Engineer: How does a binder grip a mostly helical patch where small alanines and bulky tryptophans lie among charged side chains? It must cover the nonpolar surface while accommodating the charges. The target is a transcription regulator PadR N-terminal domain-containing protein from Chloroflexota: MPRHKRGWSIEGGHRREKRRTPLTVALVEPALLFLINKKERHGYALITALKELGITSIHPSVVYRTLRHMEALGWIDSEWDTENVQGPPRKVFKLSEQGKAAHQTWQEELAKAQKSIHILLEPASEK

The starting binder is a nanobody: QVQLQESGGGLVQAGGSLRLSCAASGNLASISGIGWYRQAPGKEREFVAAIFSSGNTKYADSVKGRFTISRDNAKNTVYLQMNSLKPEDTAVYYCASILQQYWGQGTQVTVSS

In silico complex, binder last:
Amino acid sequence: MPRHKRGWSIEGGHRREKRRTPLTVALVEPALLFLINKKERHGYALITALKELGITSIHPSVVYRTLRHMEALGWIDSEWDTENVQGPPRKVFKLSEQGKAAHQTWQEELAKAQKSIHILLEPASEK
Amino acid sequence: QVQLQESGGGLVQAGGSLRLSCAASGNLASISGIGWYRQAPGKEREFVAAIFSSGNTKYADSVKGRFTISRDNAKNTVYLQMNSLKPEDTAVYYCASILQQYWGQGTQVTVSS
Repeated sequence: MPRHKRGWSIEGGHRREKRRTPLTVALVEPALLFLINKKERHGYALITALKELGITSIHPSVVYRTLRHMEALGWIDSEWDTENVQGPPRKVFKLSEQGKAAHQTWQEELAKAQKSIHILLEPASEK
Repeated sequence: QVQLQESGGGLVQAGGSLRLSCAASGNLASISGIGWYRQAPGKEREFVAAIFSSGNTKYADSVKGRFTISRDNAKNTVYLQMNSLKPEDTAVYYCASILQQYWGQGTQVTVSS
């Protein structure tokens, strides 16, 4: 039975009771799966792409920690990019077959959430 | 909390067939992705197949065309039909949610040559 100690609430010192998680933080994992599924990317490019998706105000450490978790679950593989002749080598991520299944699963979860969000945004005087 | 229980494993000759079952104690329809993994001795656990709430499926390349995953929500059960079995399919097979929140205990499949 695989178990992870990483959760939304474990980093750092004292934690107040968990009342809510910002919606953008909850979207980081499915957004990373989406982006990596479109093409292989290194970590810096993923941070930029998240911002372009509207997922902003996320500290890079959250992104890299999520990537490590996804790698531990077997969803992504990483390789050093030896084609980069300028600057230090960079890790490039790609989806495994398990990661493609995780991406598809998240697509279905997000479709369910989209229906709920649509209802929540409807005007009170719906015709 | 969903509990998953596999059954249907056993010993079979190469070329044979087995059907694995995964019974869920909770509402199977609420799990957007569920499927099968396997682990042979001394090897890492590997993905085998997934079925999604949409009805779509996904298979590892090593089993495509030989294995079929299906879901019966009325029976709260997921199945893995395994045909044309090979000795390299020998492993403990686990039923699990694809996001890996829920795992079964595993069922042994042994394919003799």

Analyst: All structures and outcomes here are computed, with no experiment to confirm them. Numbering runs sequentially along each chain, not by an antibody scheme.

Initially, the binder's CDR1 residue Ser32 hydrogen-bonds to target Glu109 and Lys112. In CDR2, Phe52 lies against target Ala101, Gln104, Thr105 and Glu108, while the binder's Ser53 and Ser54 hydrogen-bond to that glutamate. CDR3's Leu99 meets target Trp75, Ala102, Thr105 and Trp106.

Engineer: What does p.Asn56Lys, in CDR2, do to the interaction with the target?

Analyst: It is predicted to tighten it, and this design becomes the current lead. Both asparagine and lysine only graze target Gln104, so the local contact doesn't explain the gain. The benefit may be indirect: binder Lys58 now rests against target Glu97, and binder Gln100 against target Leu73.

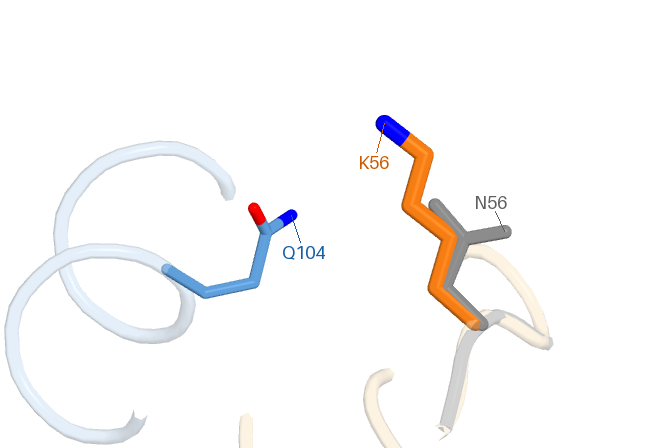
The p.Asn56Lys replacement beside target Gln104, with the old side chain gray, the new one orange and the target blue. Each close-up shows one of several predicted models, with close polar atoms joined by dashes; only those that persist from model to model count as bonds in the text.

Engineer: In which direction does p.Ser53Thr shift affinity?

Analyst: Downward; predicted affinity drops. Threonine keeps serine's backbone and side-chain hydrogen bonds to target Glu108, but binder Ile98 loses contact with target Thr105. The added methyl group may disturb how the binder sits.

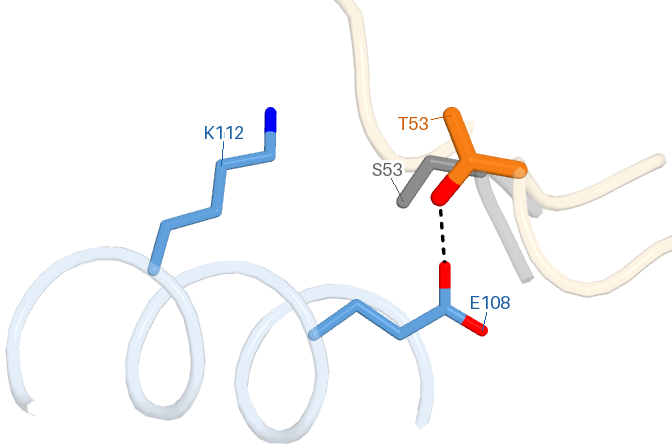
The p.Ser53Thr replacement with target Glu108 and Lys112.

Engineer: Would p.Lys58Arg, in CDR2, bind any differently from the current lead?

Analyst: Essentially no differently, by prediction, so lysine stays. Lysine lies against target Glu97, Lys100 and Ala101. Arginine keeps the latter two contacts and forms a salt bridge with Glu97. That gain may be offset by its positive charge near target Lys100 and the loss of binder Asp61's backbone hydrogen bond to target Glu97.

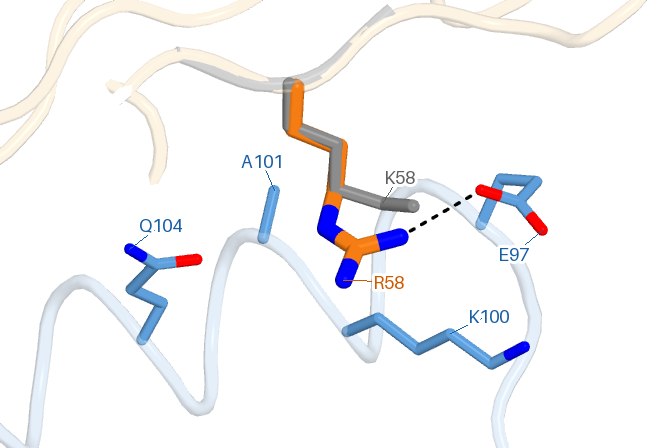
The p.Lys58Arg replacement with target Glu97, Lys100 and Ala101.

Engineer: Might p.Ser53Ala be expected to bind more poorly?

Analyst: No; predicted binding is similar, and the lead is unchanged. Alanine gives up serine's hydrogen bonds and only brushes target Glu108. Those bonds apparently add little, perhaps because water can satisfy the same groups.

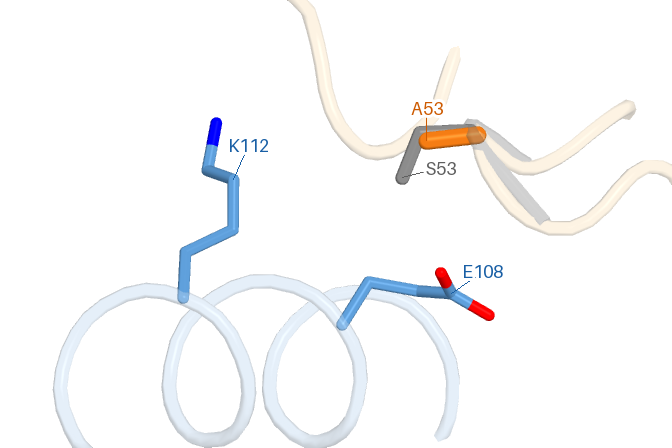
The p.Ser53Ala replacement with target Glu108 and Lys112.

Engineer: After p.Ser32Gly, how well does the nanobody bind?

Analyst: Less well, the prediction suggests. Without the hydroxyl, the hydrogen bonds to target Glu109 and Lys112 vanish, and glycine hardly reaches target Thr105 and Glu109. Binder Ser30, Phe47 and Asp61 also lose contacts, although binder Lys58 gains a salt bridge to target Glu97. This serine seems to help anchor CDR1.

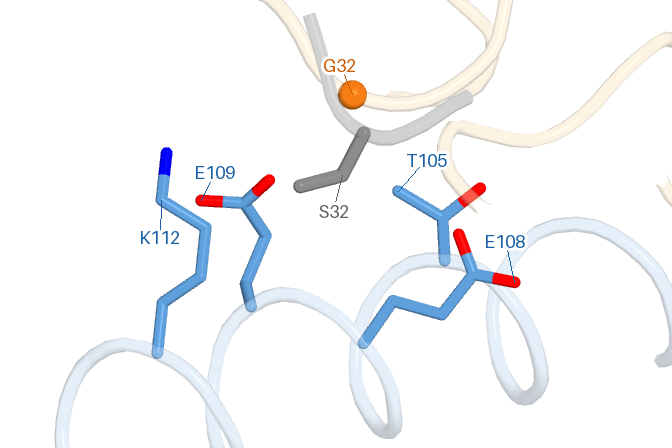
The p.Ser32Gly replacement with target Thr105, Glu109 and Lys112.

Engineer: What does p.Ser53Asn/p.Lys58Gln/p.Leu99Asp do to the interaction?

Analyst: It is predicted to loosen it greatly. No reliable pose emerges, so the new contacts are unknown. Aspartate would put a charge where leucine meets target Trp75 and Trp106, a plausible penalty, but its effect cannot be separated from the CDR2 replacements.

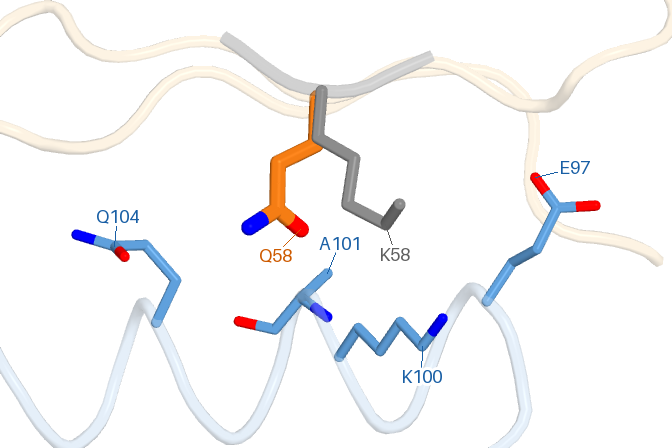
The p.Lys58Gln replacement laid onto the earlier design's pose, with target Glu97, Lys100 and Ala101.

Engineer: Which way does p.Ser32Glu move affinity?

Analyst: Sharply downward, by prediction, and the binder cannot be placed with confidence. Serine's small hydroxyl can partner both target Glu109 and Lys112. Glutamate is longer and would bring negative charge near target Glu108 and Glu109, so crowding or repulsion could be responsible.

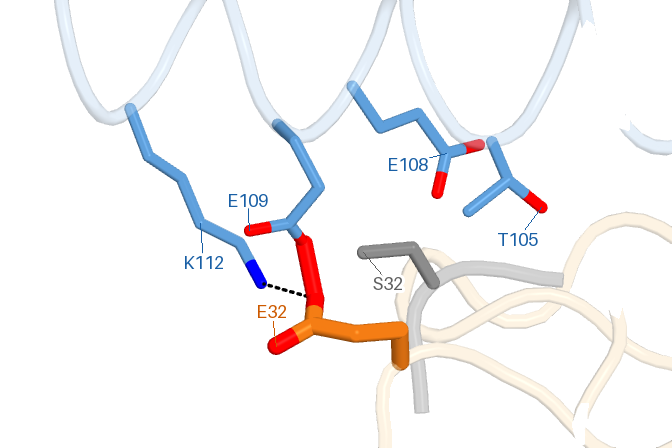
The p.Ser32Glu replacement with target Glu108, Glu109 and Lys112.

Engineer: Would p.Ser54Gly bind any differently from the current lead?

Analyst: Yes, more weakly, as modelled. Serine's hydrogen bonds to target Glu108 give way to a glancing contact. Target Glu97 also trades its hydrogen bond and like-charge encounter with binder Asp61 for a salt bridge with binder Lys58. The cost may come from the lost bonds or from glycine making the loop more flexible.

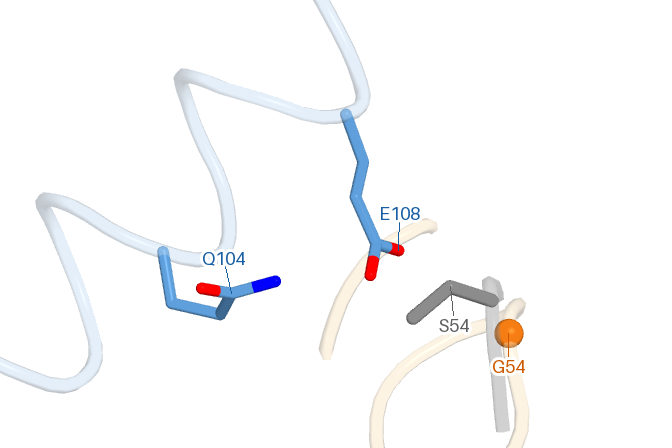
The p.Ser54Gly replacement with target Gln104 and Glu108.

Engineer: Might p.Ser32Arg/p.Tyr59Arg/p.Ile98Leu, spanning all three CDRs, bind more poorly?

Analyst: Yes, far poorer binding is expected, with no dependable pose. In the lead, Tyr59 skims target Glu97, and binder Ile98 sits against target Ala101 and Thr105. Arginine may be too large for the binder's Ser32 site, but no single replacement can be blamed.

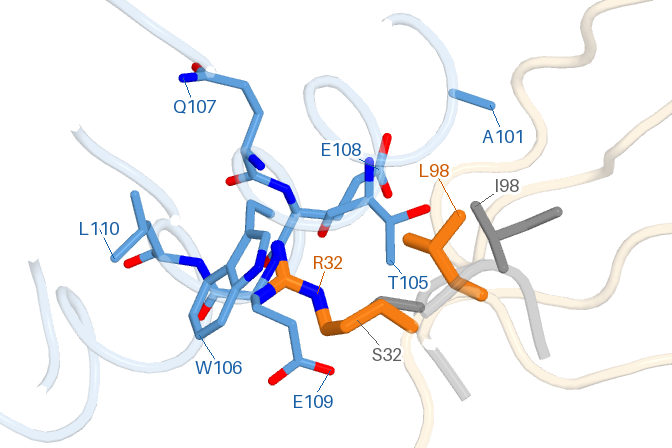
The p.Ser32Arg/p.Ile98Leu replacements laid onto the earlier design's pose, with target Ala101, Thr105 and Glu109.

Engineer: After p.Ile34Val/p.Phe52Ile/p.Lys58Phe, how well does it bind?

Analyst: Better than before, by prediction; this becomes the current lead, with Lys56 retained. CDR1 position 34 has no lasting target contact either way. Binder Ile52 covers the same residues as phenylalanine did. Binder Phe58 keeps target Lys100 and Ala101 while exchanging Glu97 for Gln104, which binder Lys56 now also presses against.

Nonpolar side chains may fit well over the alanine and its neighbors' carbon stems, though the replacements aren't tested separately. The gain comes even though binder Ser53 and Ser54 no longer hydrogen-bond to target Glu108 and binder Phe47 leaves target Ala101.

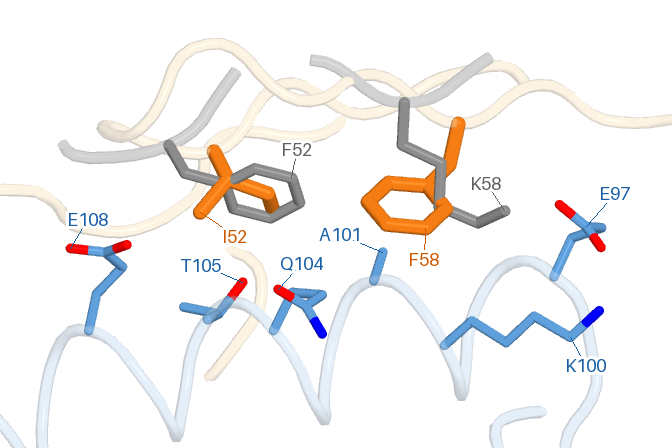
The p.Phe52Ile/p.Lys58Phe replacements with target Lys100, Ala101, Gln104 and Thr105.

Engineer: What does p.Ser53Asp/p.Ile98Tyr/p.Leu99Tyr do to the interaction?

Analyst: It loosens the modelled interaction greatly, and the binder adopts a different pose. Its positions 98 and 99 leave target Ala102, Trp75, Thr105 and Trp106 for a patch including Tyr64 and Phe93. Binder Tyr99 hydrogen-bonds to target Glu71, and binder Asp53 grazes target Trp80 instead of Glu108. The tyrosines may be too bulky for the original site.

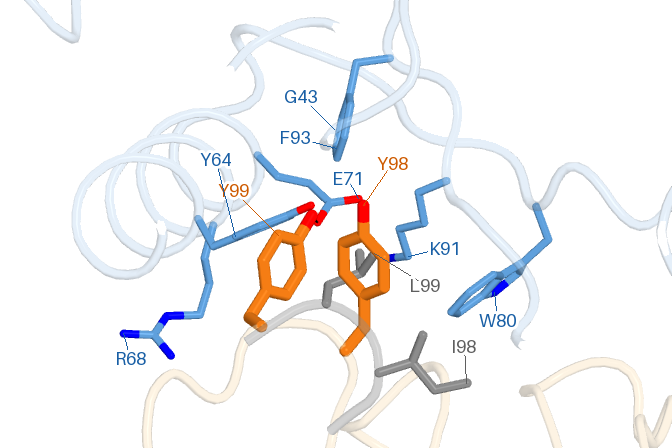
The p.Ile98Tyr/p.Leu99Tyr replacements with target Tyr64, Glu71 and Phe93, the old binder laid onto the new pose.

Engineer: In which direction does p.Ile52Pro/p.Lys56Asn/p.Phe58Thr shift affinity?

Analyst: Predicted affinity falls steeply. Of isoleucine's contacts, proline keeps only target Gln104, which binder Asn56 scarcely reaches. Binder Thr58 meets target Glu97 instead of Lys100, Ala101 and Gln104. Binder Ser54 regains its hydrogen bonds to target Glu108, but these apparently cannot make up for the lost packing.

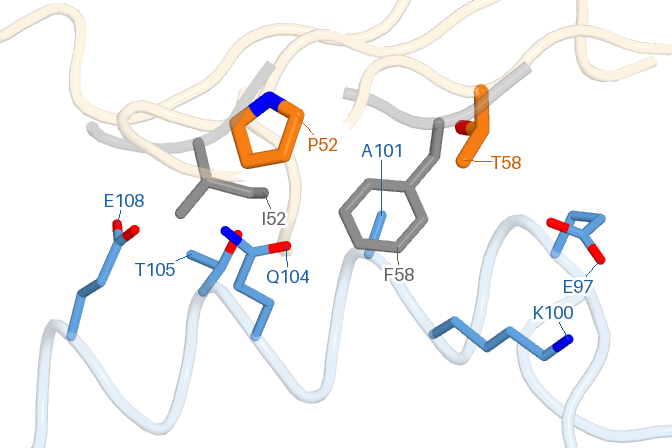
The p.Ile52Pro/p.Phe58Thr replacements with target Glu97, Ala101 and Gln104.

Engineer: Would p.Ala29Val/p.Ile52Leu/p.Phe58Gly bind any differently from the current lead?

Analyst: Yes, much more weakly, as computed. CDR1 position 29 makes no stable target contact before or after. Binder Leu52 holds only target Ala101, and glycine loses the ring's contacts. The pose shifts, bringing binder Gln100 onto target Leu73 but breaking binder Ser32's hydrogen bonds. Reduced CDR2 packing may thus unseat CDR1 too.

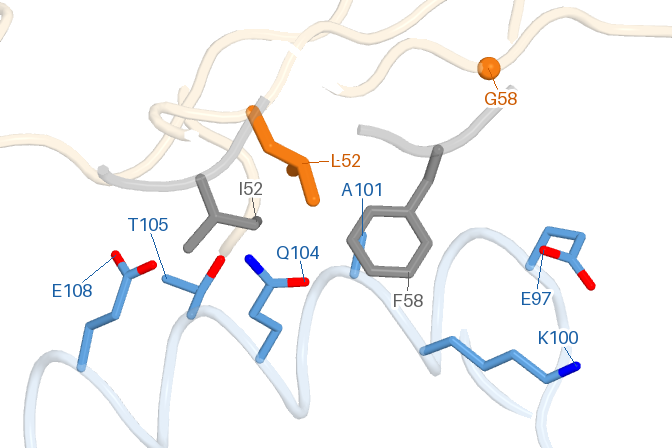
The p.Ile52Leu/p.Phe58Gly replacements with target Lys100, Ala101 and Gln104.

Engineer: Might p.Ser53Glu/p.Ser54Asp/p.Leu99Arg be expected to bind more poorly?

Analyst: Yes, much poorer binding is expected. Binder Glu53 forms a salt bridge with target Lys112, and binder Arg99 forms one with target Glu109 while keeping the tryptophan contacts and losing Thr105. However, both new acids sit near target Glu108, which the serines merely brushed, and binder Ser30 and Ser32 lose their hydrogen bonds to target Lys112. Repulsion and lost bonds plausibly outweigh the bridges.

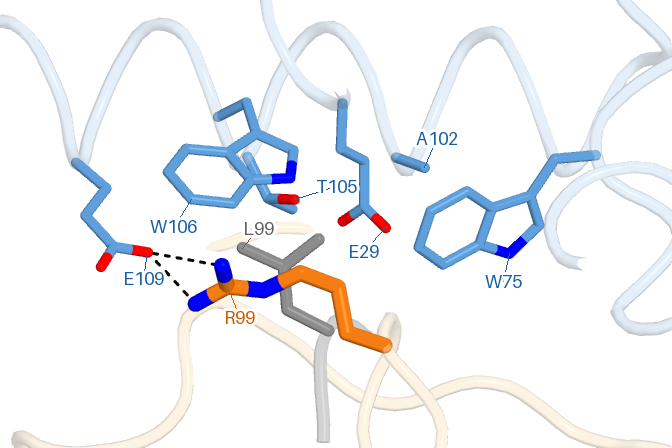
The p.Leu99Arg replacement with target Trp75, Trp106 and Glu109.

Engineer: After p.Gly33Ser/p.Phe58Ile/p.Ile98Met, how well does it bind?

Analyst: Far less well, by prediction, with no trustworthy pose to explain why. In the lead, CDR1's Gly33 just reaches target Thr105, binder Ile98 rests on target Ala102, and binder Phe58 covers target Ala101 and its neighbors. These spots may be sensitive to side-chain shape.

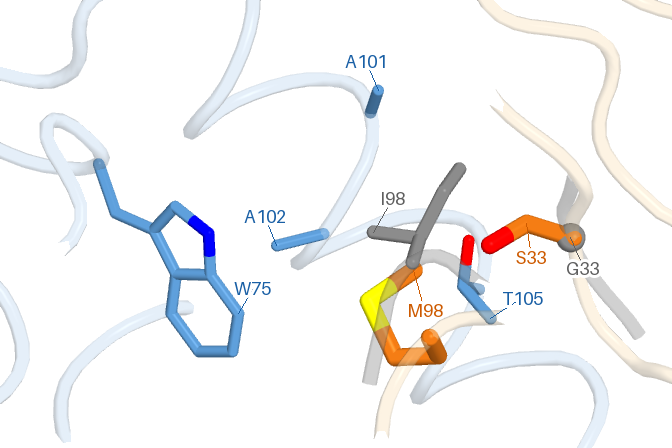
The p.Gly33Ser/p.Ile98Met replacements laid onto the earlier design's pose, with target Ala101, Ala102 and Thr105.

Engineer: What does p.Leu99Val do to the interaction?

Analyst: Nothing notable; the predicted interaction holds, and the lead keeps leucine. The shorter valine loses target Trp75 but still meets Thr105 and Trp106, suggesting that nonpolar contact with those two is enough.

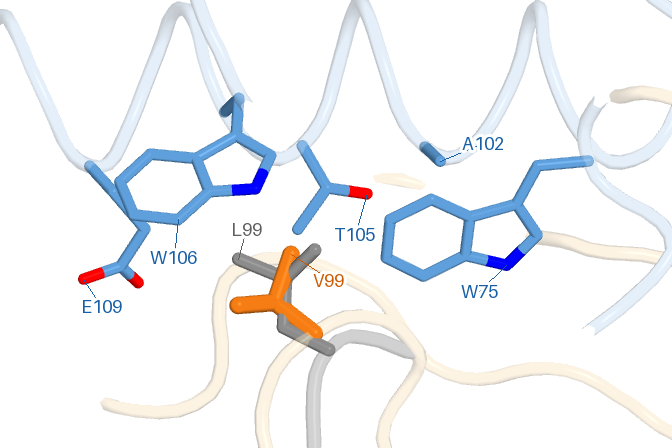
The p.Leu99Val replacement with target Trp75, Thr105 and Trp106.

Engineer: Which way does p.Ser32Arg/p.Ser53His/p.Lys56Tyr move affinity?

Analyst: Far downward, by prediction, and the pose is uncertain. Bulky groups replace a hydroxyl bonded to target Glu109 and Lys112, a serine near target Glu108 and a lysine against target Gln104. Both designs with binder Arg32 fare badly, but each carries other replacements, so arginine is only a suspect.

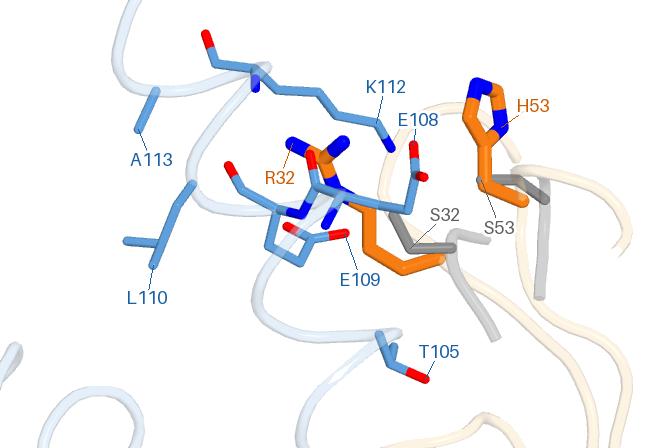
The p.Ser32Arg/p.Ser53His replacements laid onto the earlier design's pose, with target Glu108, Glu109 and Lys112.

Engineer: Would p.Ser32Met/p.Ile52His/p.Ser53Ala bind any differently from the current lead?

Analyst: Yes, far more weakly, as modelled. Methionine lies against target Glu108 and Lys112 without serine's hydrogen bonds, and binder Ser30 loses its bond too. Histidine keeps isoleucine's contacts and adds hydrogen bonds to target Thr105 and the Ala101 backbone. Alanine still only grazes target Glu108 and was neutral in an earlier lead, so lost CDR1 bonding or the burial of a polar histidine seems the likelier cause.

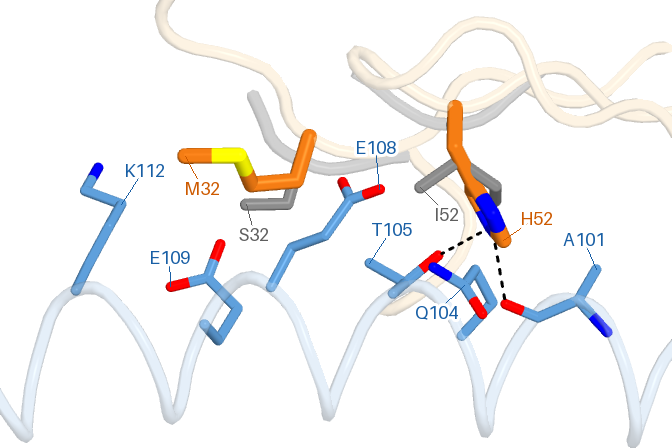
The p.Ser32Met/p.Ile52His replacements with target Ala101, Thr105, Glu108 and Lys112.

Engineer: Which design comes out best overall?

Analyst: The one carrying p.Ile34Val/p.Phe52Ile/p.Asn56Lys/p.Lys58Phe, which is predicted to bind far better than the start and has a confidently modelled interface: QVQLQESGGGLVQAGGSLRLSCAASGNLASISGVGWYRQAPGKEREFVAAIISSGKTFYADSVKGRFTISRDNAKNTVYLQMNSLKPEDTAVYYCASILQQYWGQGTQVTVSS

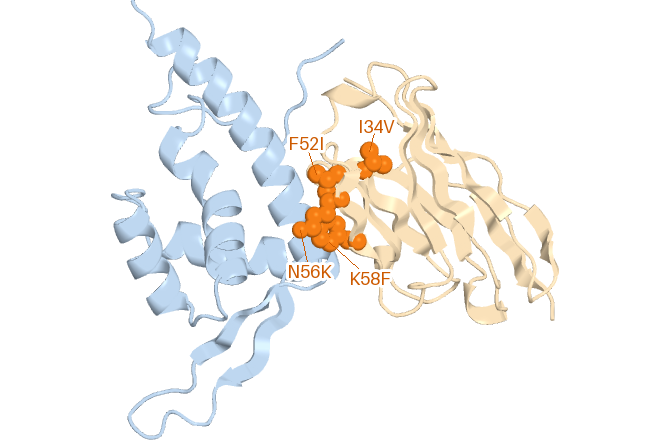
The whole final complex, with the target pale blue, the binder pale orange and side chains that differ from the start as orange spheres.

Engineer: So what does this target want from a binder?

Analyst: The predictions favor nonpolar cover along the target helix from Lys100 to Glu108. Binder Ile52 and Phe58 supply it from CDR2, though their benefit is seen only together with Val34. Lysine is favored over asparagine at binder position 56, beside target Gln104. In CDR3, Ile98 meets target Ala102, and either leucine or valine at position 99 suits target Thr105 and Trp106. At the edge, binder Phe47 lies against target Glu97 and Gln98, and binder Gln101 hydrogen-bonds to the latter.

They also favor a small hydroxyl at binder position 32, bonding to target Glu109 and Lys112, with binder Ser30's backbone also engaging that lysine. Every design that replaces Ser32 fares worse. Binder position 53 tolerates alanine better than threonine, and position 54 prefers serine to glycine, although neither needs its hydrogen bonds in the final design.

The predictions disfavor acidic side chains near target Glu108 and Glu109. Less certainly, because the replacements came in groups, they disfavor stripping the packing from binder positions 52 and 58, putting charge at 99, or placing large rings at 98 and 99. An added salt bridge or hydrogen bond is no assurance of better predicted binding.